# An antibody Fv against a Paenibacillus exosporium leader peptide

The binder covers a patch of strands and connecting loops on a *Paenibacillus* protein annotated as an exosporium leader peptide, possibly represented here by a single domain.

Target: MAFNPDGNSFISYPISQGPGVSKGYYSSQIPGLTALVLVENDSADITLTVQVLTYFGDNFSFEVLPGSTYSFNINSIQLIGILSSSGTGIATGTLALFPSFGFPLFSNSRTVQG

Starting Fv: VH: DVQLQESGPSLVKPSQTLSLTCSVTGDSITSGPWSWIRKFPGNRLEYMGYVDAIGDTYYNPSLKSRISITRDTSKNQYYLDLNSVTTEDTATYYCANRTKGYWGQGTLVTVSA VL: DIVLTQSPATLSVTPGNSVSLSCRASQSVLKSLHWYQQKSHESPRLLIKYASERASGIPSRFSGSGSGTDFTLSINSVETEDFGMYFCQQNFFESYTFGGGTKLEIK

A model of the two together, with the target as the first chain:
Amino acid sequence: MAFNPDGNSFISYPISQGPGVSKGYYSSQIPGLTALVLVENDSADITLTVQVLTYFGDNFSFEVLPGSTYSFNINSIQLIGILSSSGTGIATGTLALFPSFGFPLFSNSRTVQG
Amino acid sequence: DVQLQESGPSLVKPSQTLSLTCSVTGDSITSGPWSWIRKFPGNRLEYMGYVDAIGDTYYNPSLKSRISITRDTSKNQYYLDLNSVTTEDTATYYCANRTKGYWGQGTLVTVSA
Amino acid sequence: DIVLTQSPATLSVTPGNSVSLSCRASQSVLKSLHWYQQKSHESPRLLIKYASERASGIPSRFSGSGSGTDFTLSINSVETEDFGMYFCQQNFFESYTFGGGTKLEIK
Repeated sequence: MAFNPDGNSFISYPISQGPGVSKGYYSSQIPGLTALVLVENDSADITLTVQVLTYFGDNFSFEVLPGSTYSFNINSIQLIGILSSSGTGIATGTLALFPSFGFPLFSNSRTVQG
Repeated sequence: DVQLQESGPSLVKPSQTLSLTCSVTGDSITSGPWSWIRKFPGNRLEYMGYVDAIGDTYYNPSLKSRISITRDTSKNQYYLDLNSVTTEDTATYYCANRTKGYWGQGTLVTVSA
Repeated sequence: DIVLTQSPATLSVTPGNSVSLSCRASQSVLKSLHWYQQKSHESPRLLIKYASERASGIPSRFSGSGSGTDFTLSINSVETEDFGMYFCQQNFFESYTFGGGTKLEIK
């Protein structure tokens, strides 16, 4: 578990995946988890589409262009996955979650096949 | 012009391993995900799995104990191994790149004693 | 697993008429839904990707719509070459499944 220097807890995962695939990175067993979801895209030419499944069926997606960082507050997070666009090379970056209201991060990282 | 071609046996005995090769020309197998998909009698399609540009694999959970997908970048080929086959594995097997929409012609594999 | 249900199973149409094919997902796949055509004795061909984007070389009479759980493939002015099987396919969150297909046949 990564620590915020200001005393708040957060967790981060390295993003590493080939182009044109969808890969899961985070799974929450706690309904009602609310967090700032931040994605830094370090890729040269691959757009990352962040896909968030919530416990209440209000699923979200947002795009993070090459070289960009985007973040959104999302309620009731269940699963977070990343779809990489077509392109060359390897999609890389960082997924970070900053929980609201002191929610503990009881993370079960999704197992990446391969 | 991109072409995918399946090759391998057309008849396999139960309990053996089905091994197929996909030869790719006109594109590099390091450029994206390369899949195996099969069509059963009765026209039902099943996504079996892929190997991606960085060598990571995905396997359909219903097959994950029996399936292996590998590649050889020097030959520009990727492979399917399906262990412990039964007659229910009789199908037409396709190699494909789903993001670019390329499919091989398919090869019928019959599993019979 | 995410189940895709296609309806109708068979659709009979006179060439020149327009049709719509339905695909319903058991849970939201957002826009990660794709459509394939497979004619007799041919390999599948990608028609529509991400619900509504035509693949390269696909005629404009094919269009897709929907998001979440309900998706439609529309074919305006069906031509004789369009008869065959149509499948939807999704790839949401490492789930890769196909629908059961709709057979488009001449009336």

Numbering is sequential along each chain. Binder residues are marked heavy or light, and the residues they contact belong to the target. Initially the heavy chain lies over target Q17 to V21, K23 and I90, while the light chain reaches K23, G24, Q51, N59, L79 to G81 and L83.

All structures and binding verdicts here come from computation, not experiment. Each mutant is built on, and compared with, the best design so far, called the incumbent.

## 1. Heavy G32L and R98L

Heavy G32, in CDR-H1, has no steady contact, and heavy R98, in CDR-H3, hydrogen-bonds to the G20 backbone. Predicted binding is improved, and this mutant becomes the incumbent.

Heavy L32 packs on P19 and S86, whereas heavy L98 makes no lasting contact. Heavy I54 loses Q17, and heavy T99 loosens from G20. Covering the proline with leucine may outweigh these losses, although neither mutation is tested alone.

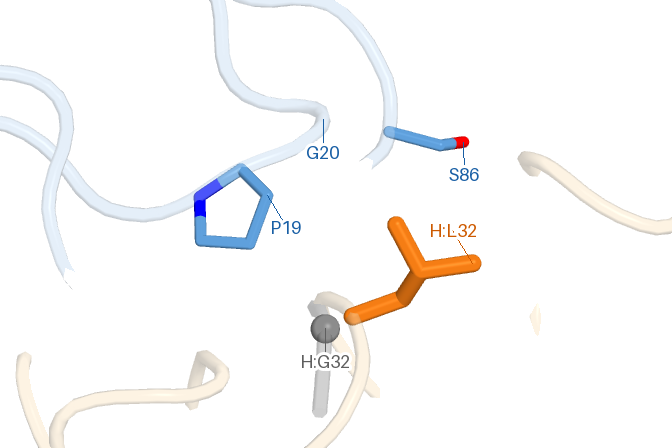
Heavy G32L beside target P19, G20 and S86, with the old residue gray, the new orange and the target blue. Each close-up shows one of several predicted models, with close polar atoms joined by dashes; only those that persist from model to model count as bonds in the text.

## 2. Light L30N and F92H

Light L30 (CDR-L1) and F92 (CDR-L3) both rest on Q51 and L53, and light L30 also reaches N59. The modelled interface deteriorates sharply.

No reliable pose emerges. Both replacements are more polar and probably cover L53 poorly.

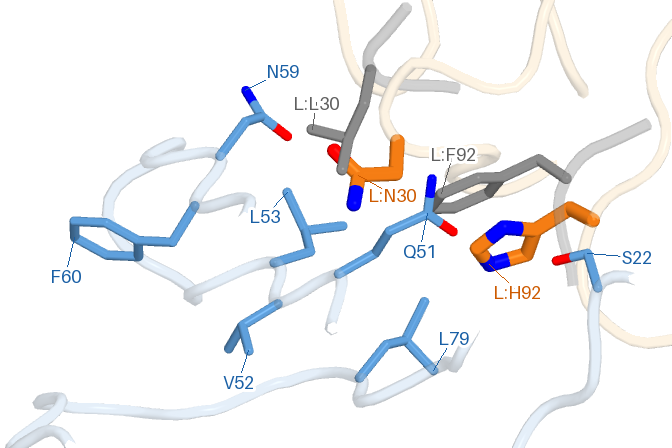
Light L30N and F92H near target Q51, L53 and N59.

## 3. Heavy P33Y and A53M

Heavy P33 lies against G20 and V21, and heavy A53 against P19. The mutant is far inferior by the score.

Its placement is uncertain. Small side chains let the target loop approach closely, so either larger residue could crowd it.

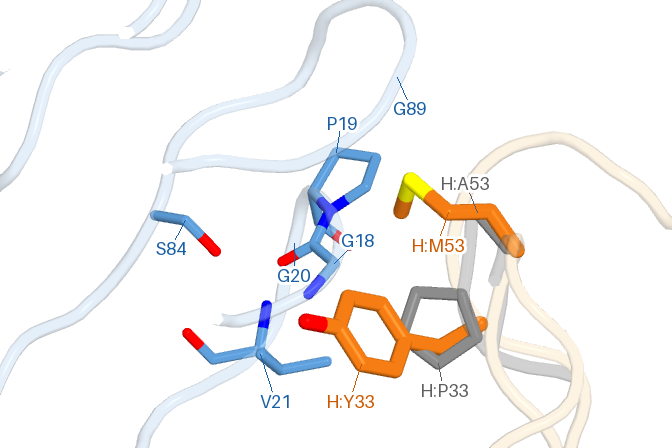
Heavy P33Y and A53M near target P19, G20 and V21, overlaid on the incumbent's pose.

## 4. Heavy D52S and light Y50F

Heavy D52 only grazes G18 and V21, while light Y50, in CDR-L2, packs on L83. Predicted binding is greatly reduced.

The model cannot place this Fv confidently. The known contacts do not explain so large a loss from such modest changes.

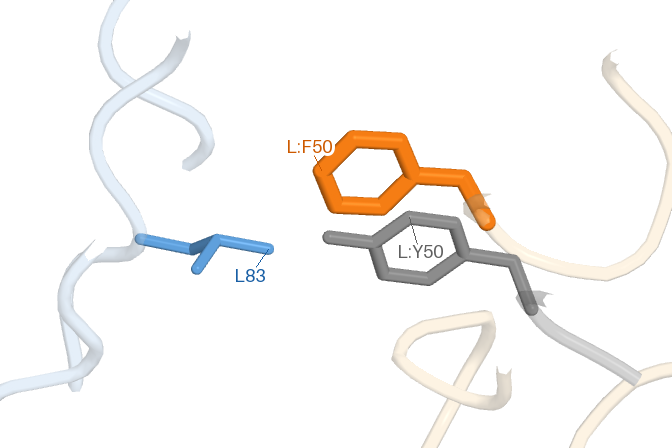
Light Y50F beside target L83.

## 5. Heavy Y50R and light N91H

Heavy Y50 covers V21, and light N91 brushes S22. The result is far inferior by the score.

Heavy R50 hydrogen-bonds to the S22 backbone, and light H91 has no steady partner. Heavy I54 regains Q17 and light S28 engages N59, but heavy L32 leaves S86 and light F93 loses its backbone hydrogen bond to S22. The new bonds apparently cannot offset these losses and the missing ring over V21.

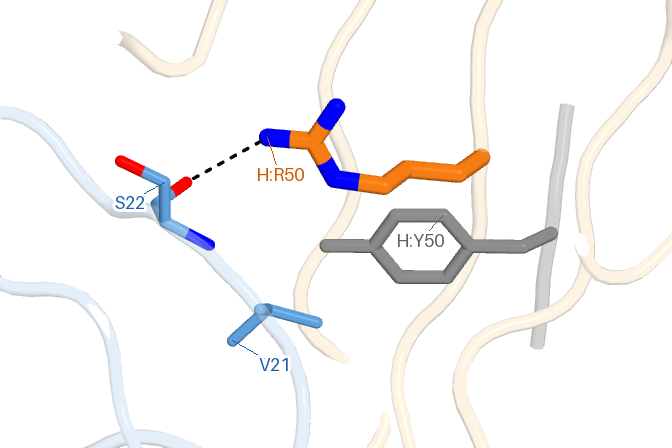
Heavy Y50R beside target V21 and S22.

## 6. Light L30K, F92Y and F93G

Light L30 and F92 share Q51 and L53, with light L30 extending to N59. Light F93 packs on L53 and L79 to G81 and makes a backbone hydrogen bond to S22. The modelled interface deteriorates severely.

No dependable pose remains. Added charge and the loss of a whole side chain plausibly spoil the nonpolar packing.

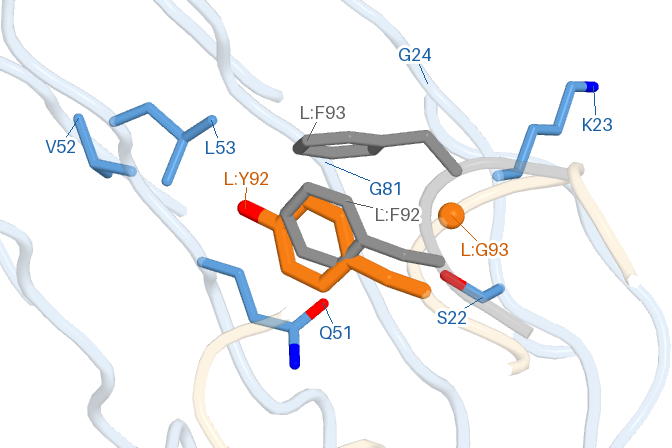
Light F93G and F92Y near target S22, Q51, L53 and G81, overlaid on the incumbent's pose.

## 7. Heavy T99V with light L30F and F93L

Heavy T99 skims G20 and S86. Light L30 touches Q51, L53 and N59, while light F93 spans L53 and L79 to G81 and bonds to S22. The mutant is superior by the score, and all three mutations are carried forward.

Light F30 keeps the leucine's partners and adds V52, F60 and S61. Light L93 retains the S22 bond but packs only on L79, heavy V99 remains marginal, and light E94 loses its packing on K23. A flat ring spread across neighbouring strands is the likeliest benefit, though its effect is not isolated.

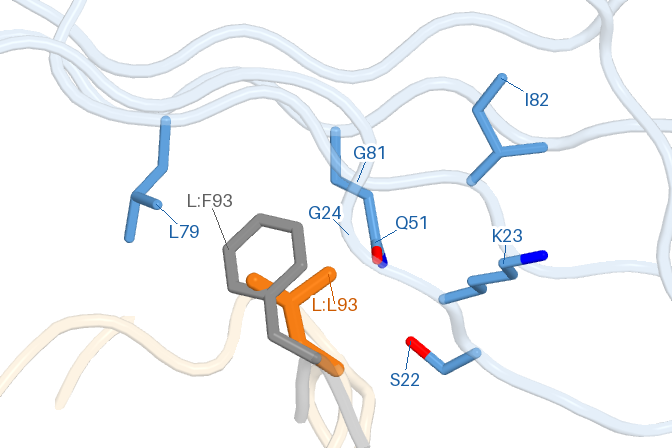
Light F93L near target S22, L79 and G81.

## 8. Heavy D52E and V99D

Heavy D52 sits at the margin of G18 and V21, and heavy V99 at that of G20 and S86. Predicted binding is essentially unchanged, so the incumbent stays.

Heavy E52 packs on V21, and heavy D99 hydrogen-bonds to S86. The cost of drawing carboxylates out of water may cancel these gains.

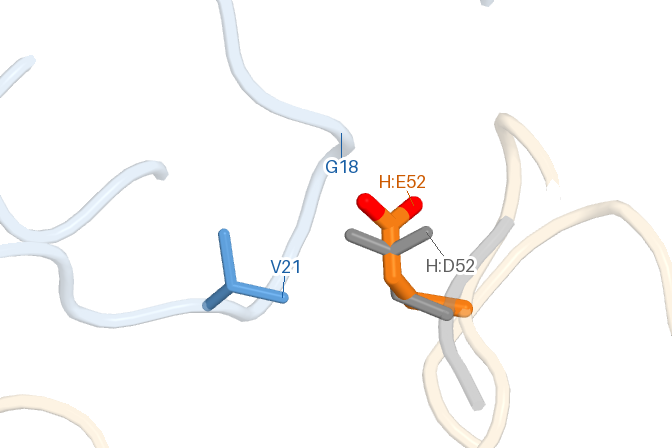
Heavy D52E beside target G18 and V21.

## 9. Light F30Y, Y50P and L93R

Light F30 covers Q51 to L53 and N59 to S61, light Y50 meets L83, and light L93 contacts L79 and S22. Predicted binding is drastically reduced.

The pose is unresolved. Proline removes the ring from L83 and arginine brings charge toward L79, and either could be damaging.

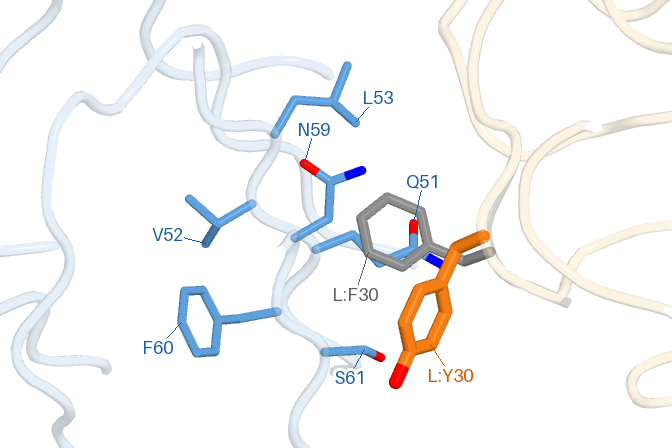
Light F30Y near target Q51 to L53 and N59 to S61, overlaid on the incumbent's pose.

## 10. Heavy D52R and I54T with light L93I

Heavy D52 lightly touches G18 and V21, and heavy I54 packs on Q17, G18 and I90. Light L93 rests on L79 and bonds to S22. By the score, the mutant is markedly inferior.

No trustworthy complex results. Charge reversal, weaker nonpolar cover of I90 and altered branching beside L79 are all possible causes.

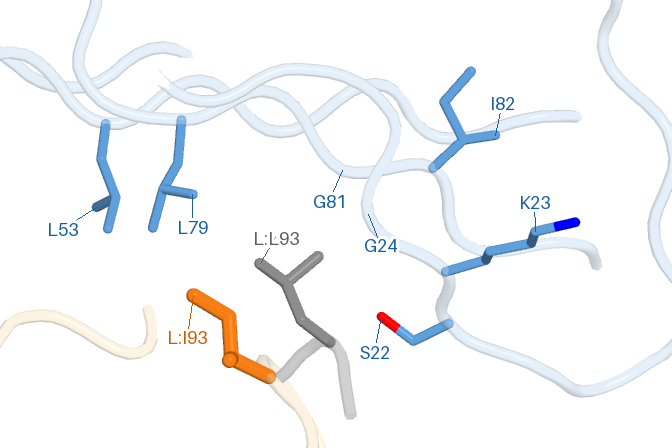
Light L93I near target S22 and L79, overlaid on the incumbent's pose.

## 11. Heavy Y50P and light F30R

Heavy Y50 lies on V21, and light F30 on the patch around L53 and N59. The modelled interface deteriorates greatly.

The Fv finds no convincing position. Both chains lose aromatic packing, and proline may also distort the heavy-chain strand.

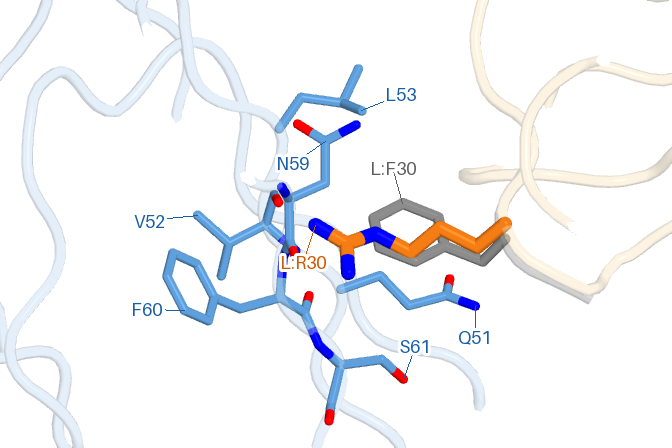
Light F30R near target Q51, L53 and N59, overlaid on the incumbent's pose.

## 12. Heavy L32I with light F30N and Y96M

Heavy L32 contacts P19 and S86, light F30 covers the L53 patch, and light Y96 grazes S22. Predicted binding is much reduced.

The docking is uncertain. As in mutant 2, asparagine at light 30 probably offers too little nonpolar surface, although the accompanying mutations may contribute.

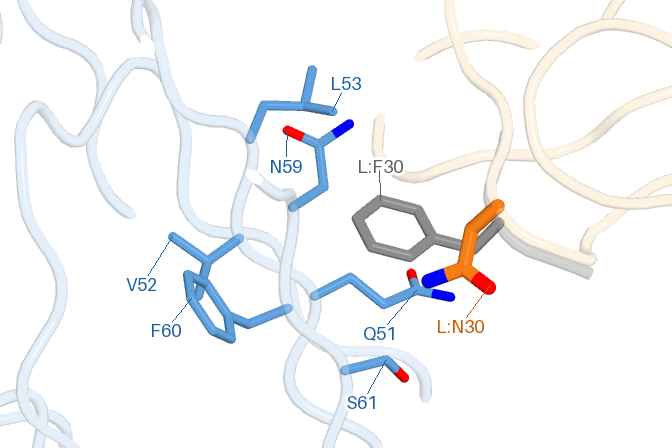
Light F30N near target Q51, L53 and N59, overlaid on the incumbent's pose.

## 13. Heavy L32Y with light S28A and F30Y

Heavy L32 packs on P19 and S86. Light S28 brushes L53 and N59, which light F30 covers more fully. This mutant proves far inferior by the score.

It has no well-defined pose. Tyrosine might crowd P19 or bury an unpaired hydroxyl at light 30, but these possibilities cannot be separated.

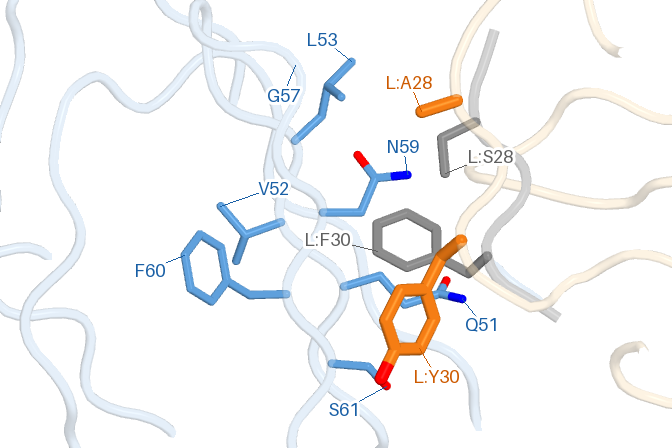
Light F30Y and S28A near target Q51, L53 and N59.

## 14. Heavy Y50N with light F92D and Y96H

Heavy Y50 packs on V21, light F92 packs on Q51 and L53, and light Y96 just reaches S22. The modelled interface deteriorates steeply.

No reliable arrangement is found. Small polar side chains probably cannot replace the rings over V21 and L53.

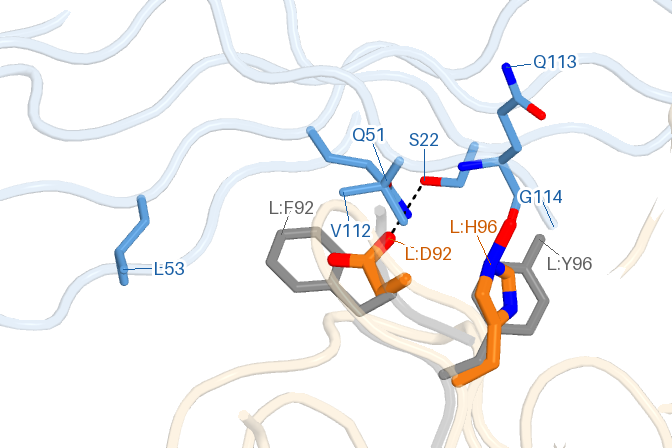
Light F92D and Y96H near target S22, Q51 and L53.

## 15. Heavy I54L and light S32N

Heavy I54 sits against Q17, G18 and I90, while light S32 now only skims Q51. Predicted binding is improved, making this mutant the incumbent.

Heavy L54 keeps the same partners, and light N32 hydrogen-bonds to Q51. The longer amide may restore the bond that serine made in the starting design, though leucine could also fit better.

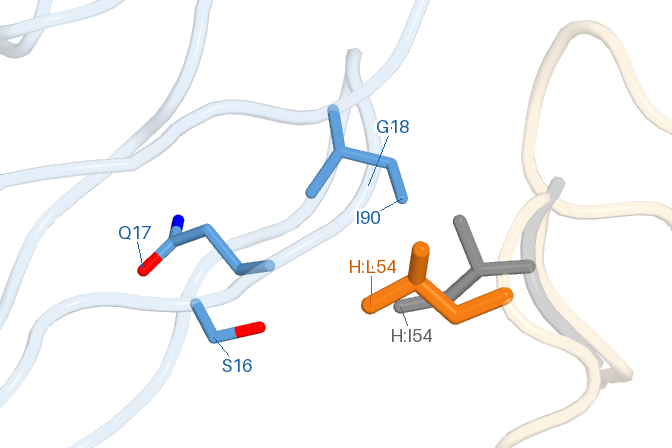
Heavy I54L beside target S16, Q17, G18 and I90.

## 16. Heavy D52Y with light F30Y and Y96G

Heavy D52 borders G18 and V21, and light Y96 borders G20 to S22. Light F30 packs on Q51 to L53, N59 and S61. The mutant is far inferior by the score.

Its pose is indeterminate. Every mutant carrying light Y30 has lost its pose, which casts suspicion on the hydroxyl, but each has other mutations too.

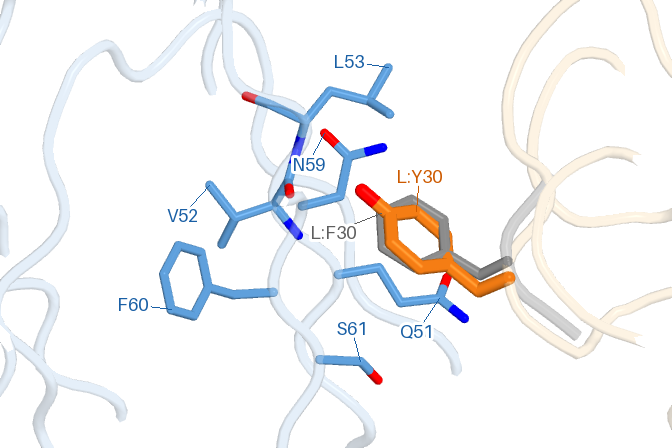
Light F30Y near target Q51, L53, N59 and S61, overlaid on the incumbent's pose.

## 17. Heavy S31D and L54A with light F30I

Heavy S31 grazes P19 and G87, heavy L54 covers Q17, G18 and I90, and light F30 spans Q51 to L53, N59 and S61. Predicted binding is reduced, and the incumbent stands.

Heavy D31 makes no steady contact, heavy A54 keeps only I90, and light I30 gives up V52 and S61, although light S28 now packs on L53. The smaller nonpolar residues seem to hold the pose while covering less surface.

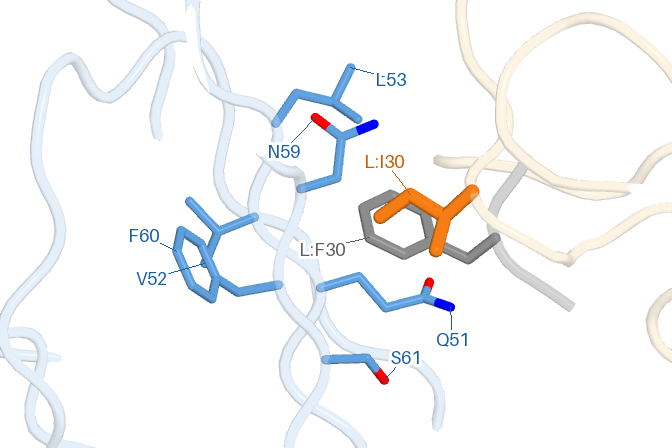
Light F30I near target Q51 to L53 and N59 to S61.

## The resulting design and the target's preferences

The best design is mutant 15, which carries heavy G32L, I54L, R98L and T99V with light L30F, S32N and F93L. It is far superior to the start by the score, and its interface is modelled with confidence.

Final Fv: VH: DVQLQESGPSLVKPSQTLSLTCSVTGDSITSLPWSWIRKFPGNRLEYMGYVDALGDTYYNPSLKSRISITRDTSKNQYYLDLNSVTTEDTATYYCANLVKGYWGQGTLVTVSA VL: DIVLTQSPATLSVTPGNSVSLSCRASQSVFKNLHWYQQKSHESPRLLIKYASERASGIPSRFSGSGSGTDFTLSINSVETEDFGMYFCQQNFLESYTFGGGTKLEIK

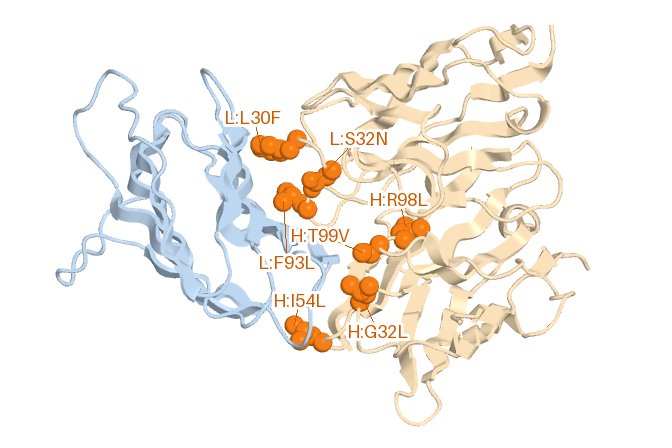
The final complex, with the target pale blue, the binder pale orange and side chains that differ from the start as orange spheres.

Because the mutations come in groups, preferences at single positions remain inferences. Over target Q17 to V21, the predictions favor close nonpolar packing: leucine at heavy 32 against P19 and S86, leucine at heavy 54 against Q17, G18 and I90, small heavy P33 and A53, and heavy V99 beside G20.

On the light chain they favor phenylalanine at 30 and 92 around target Q51 and L53, leucine at 93 against L79, and tyrosine at 50 against L83. The favored polar contacts are light N32 to Q51 and backbone hydrogen bonds from light N91, L93 and E94 to S22.

The predictions disfavor polar or charged residues at light 30 and 92, including tyrosine, as well as added bulk at heavy 33 and 53 and replacement of either chain's Y50. Extra hydrogen bonds appear to be a poor exchange for nonpolar cover of target V21 and L53.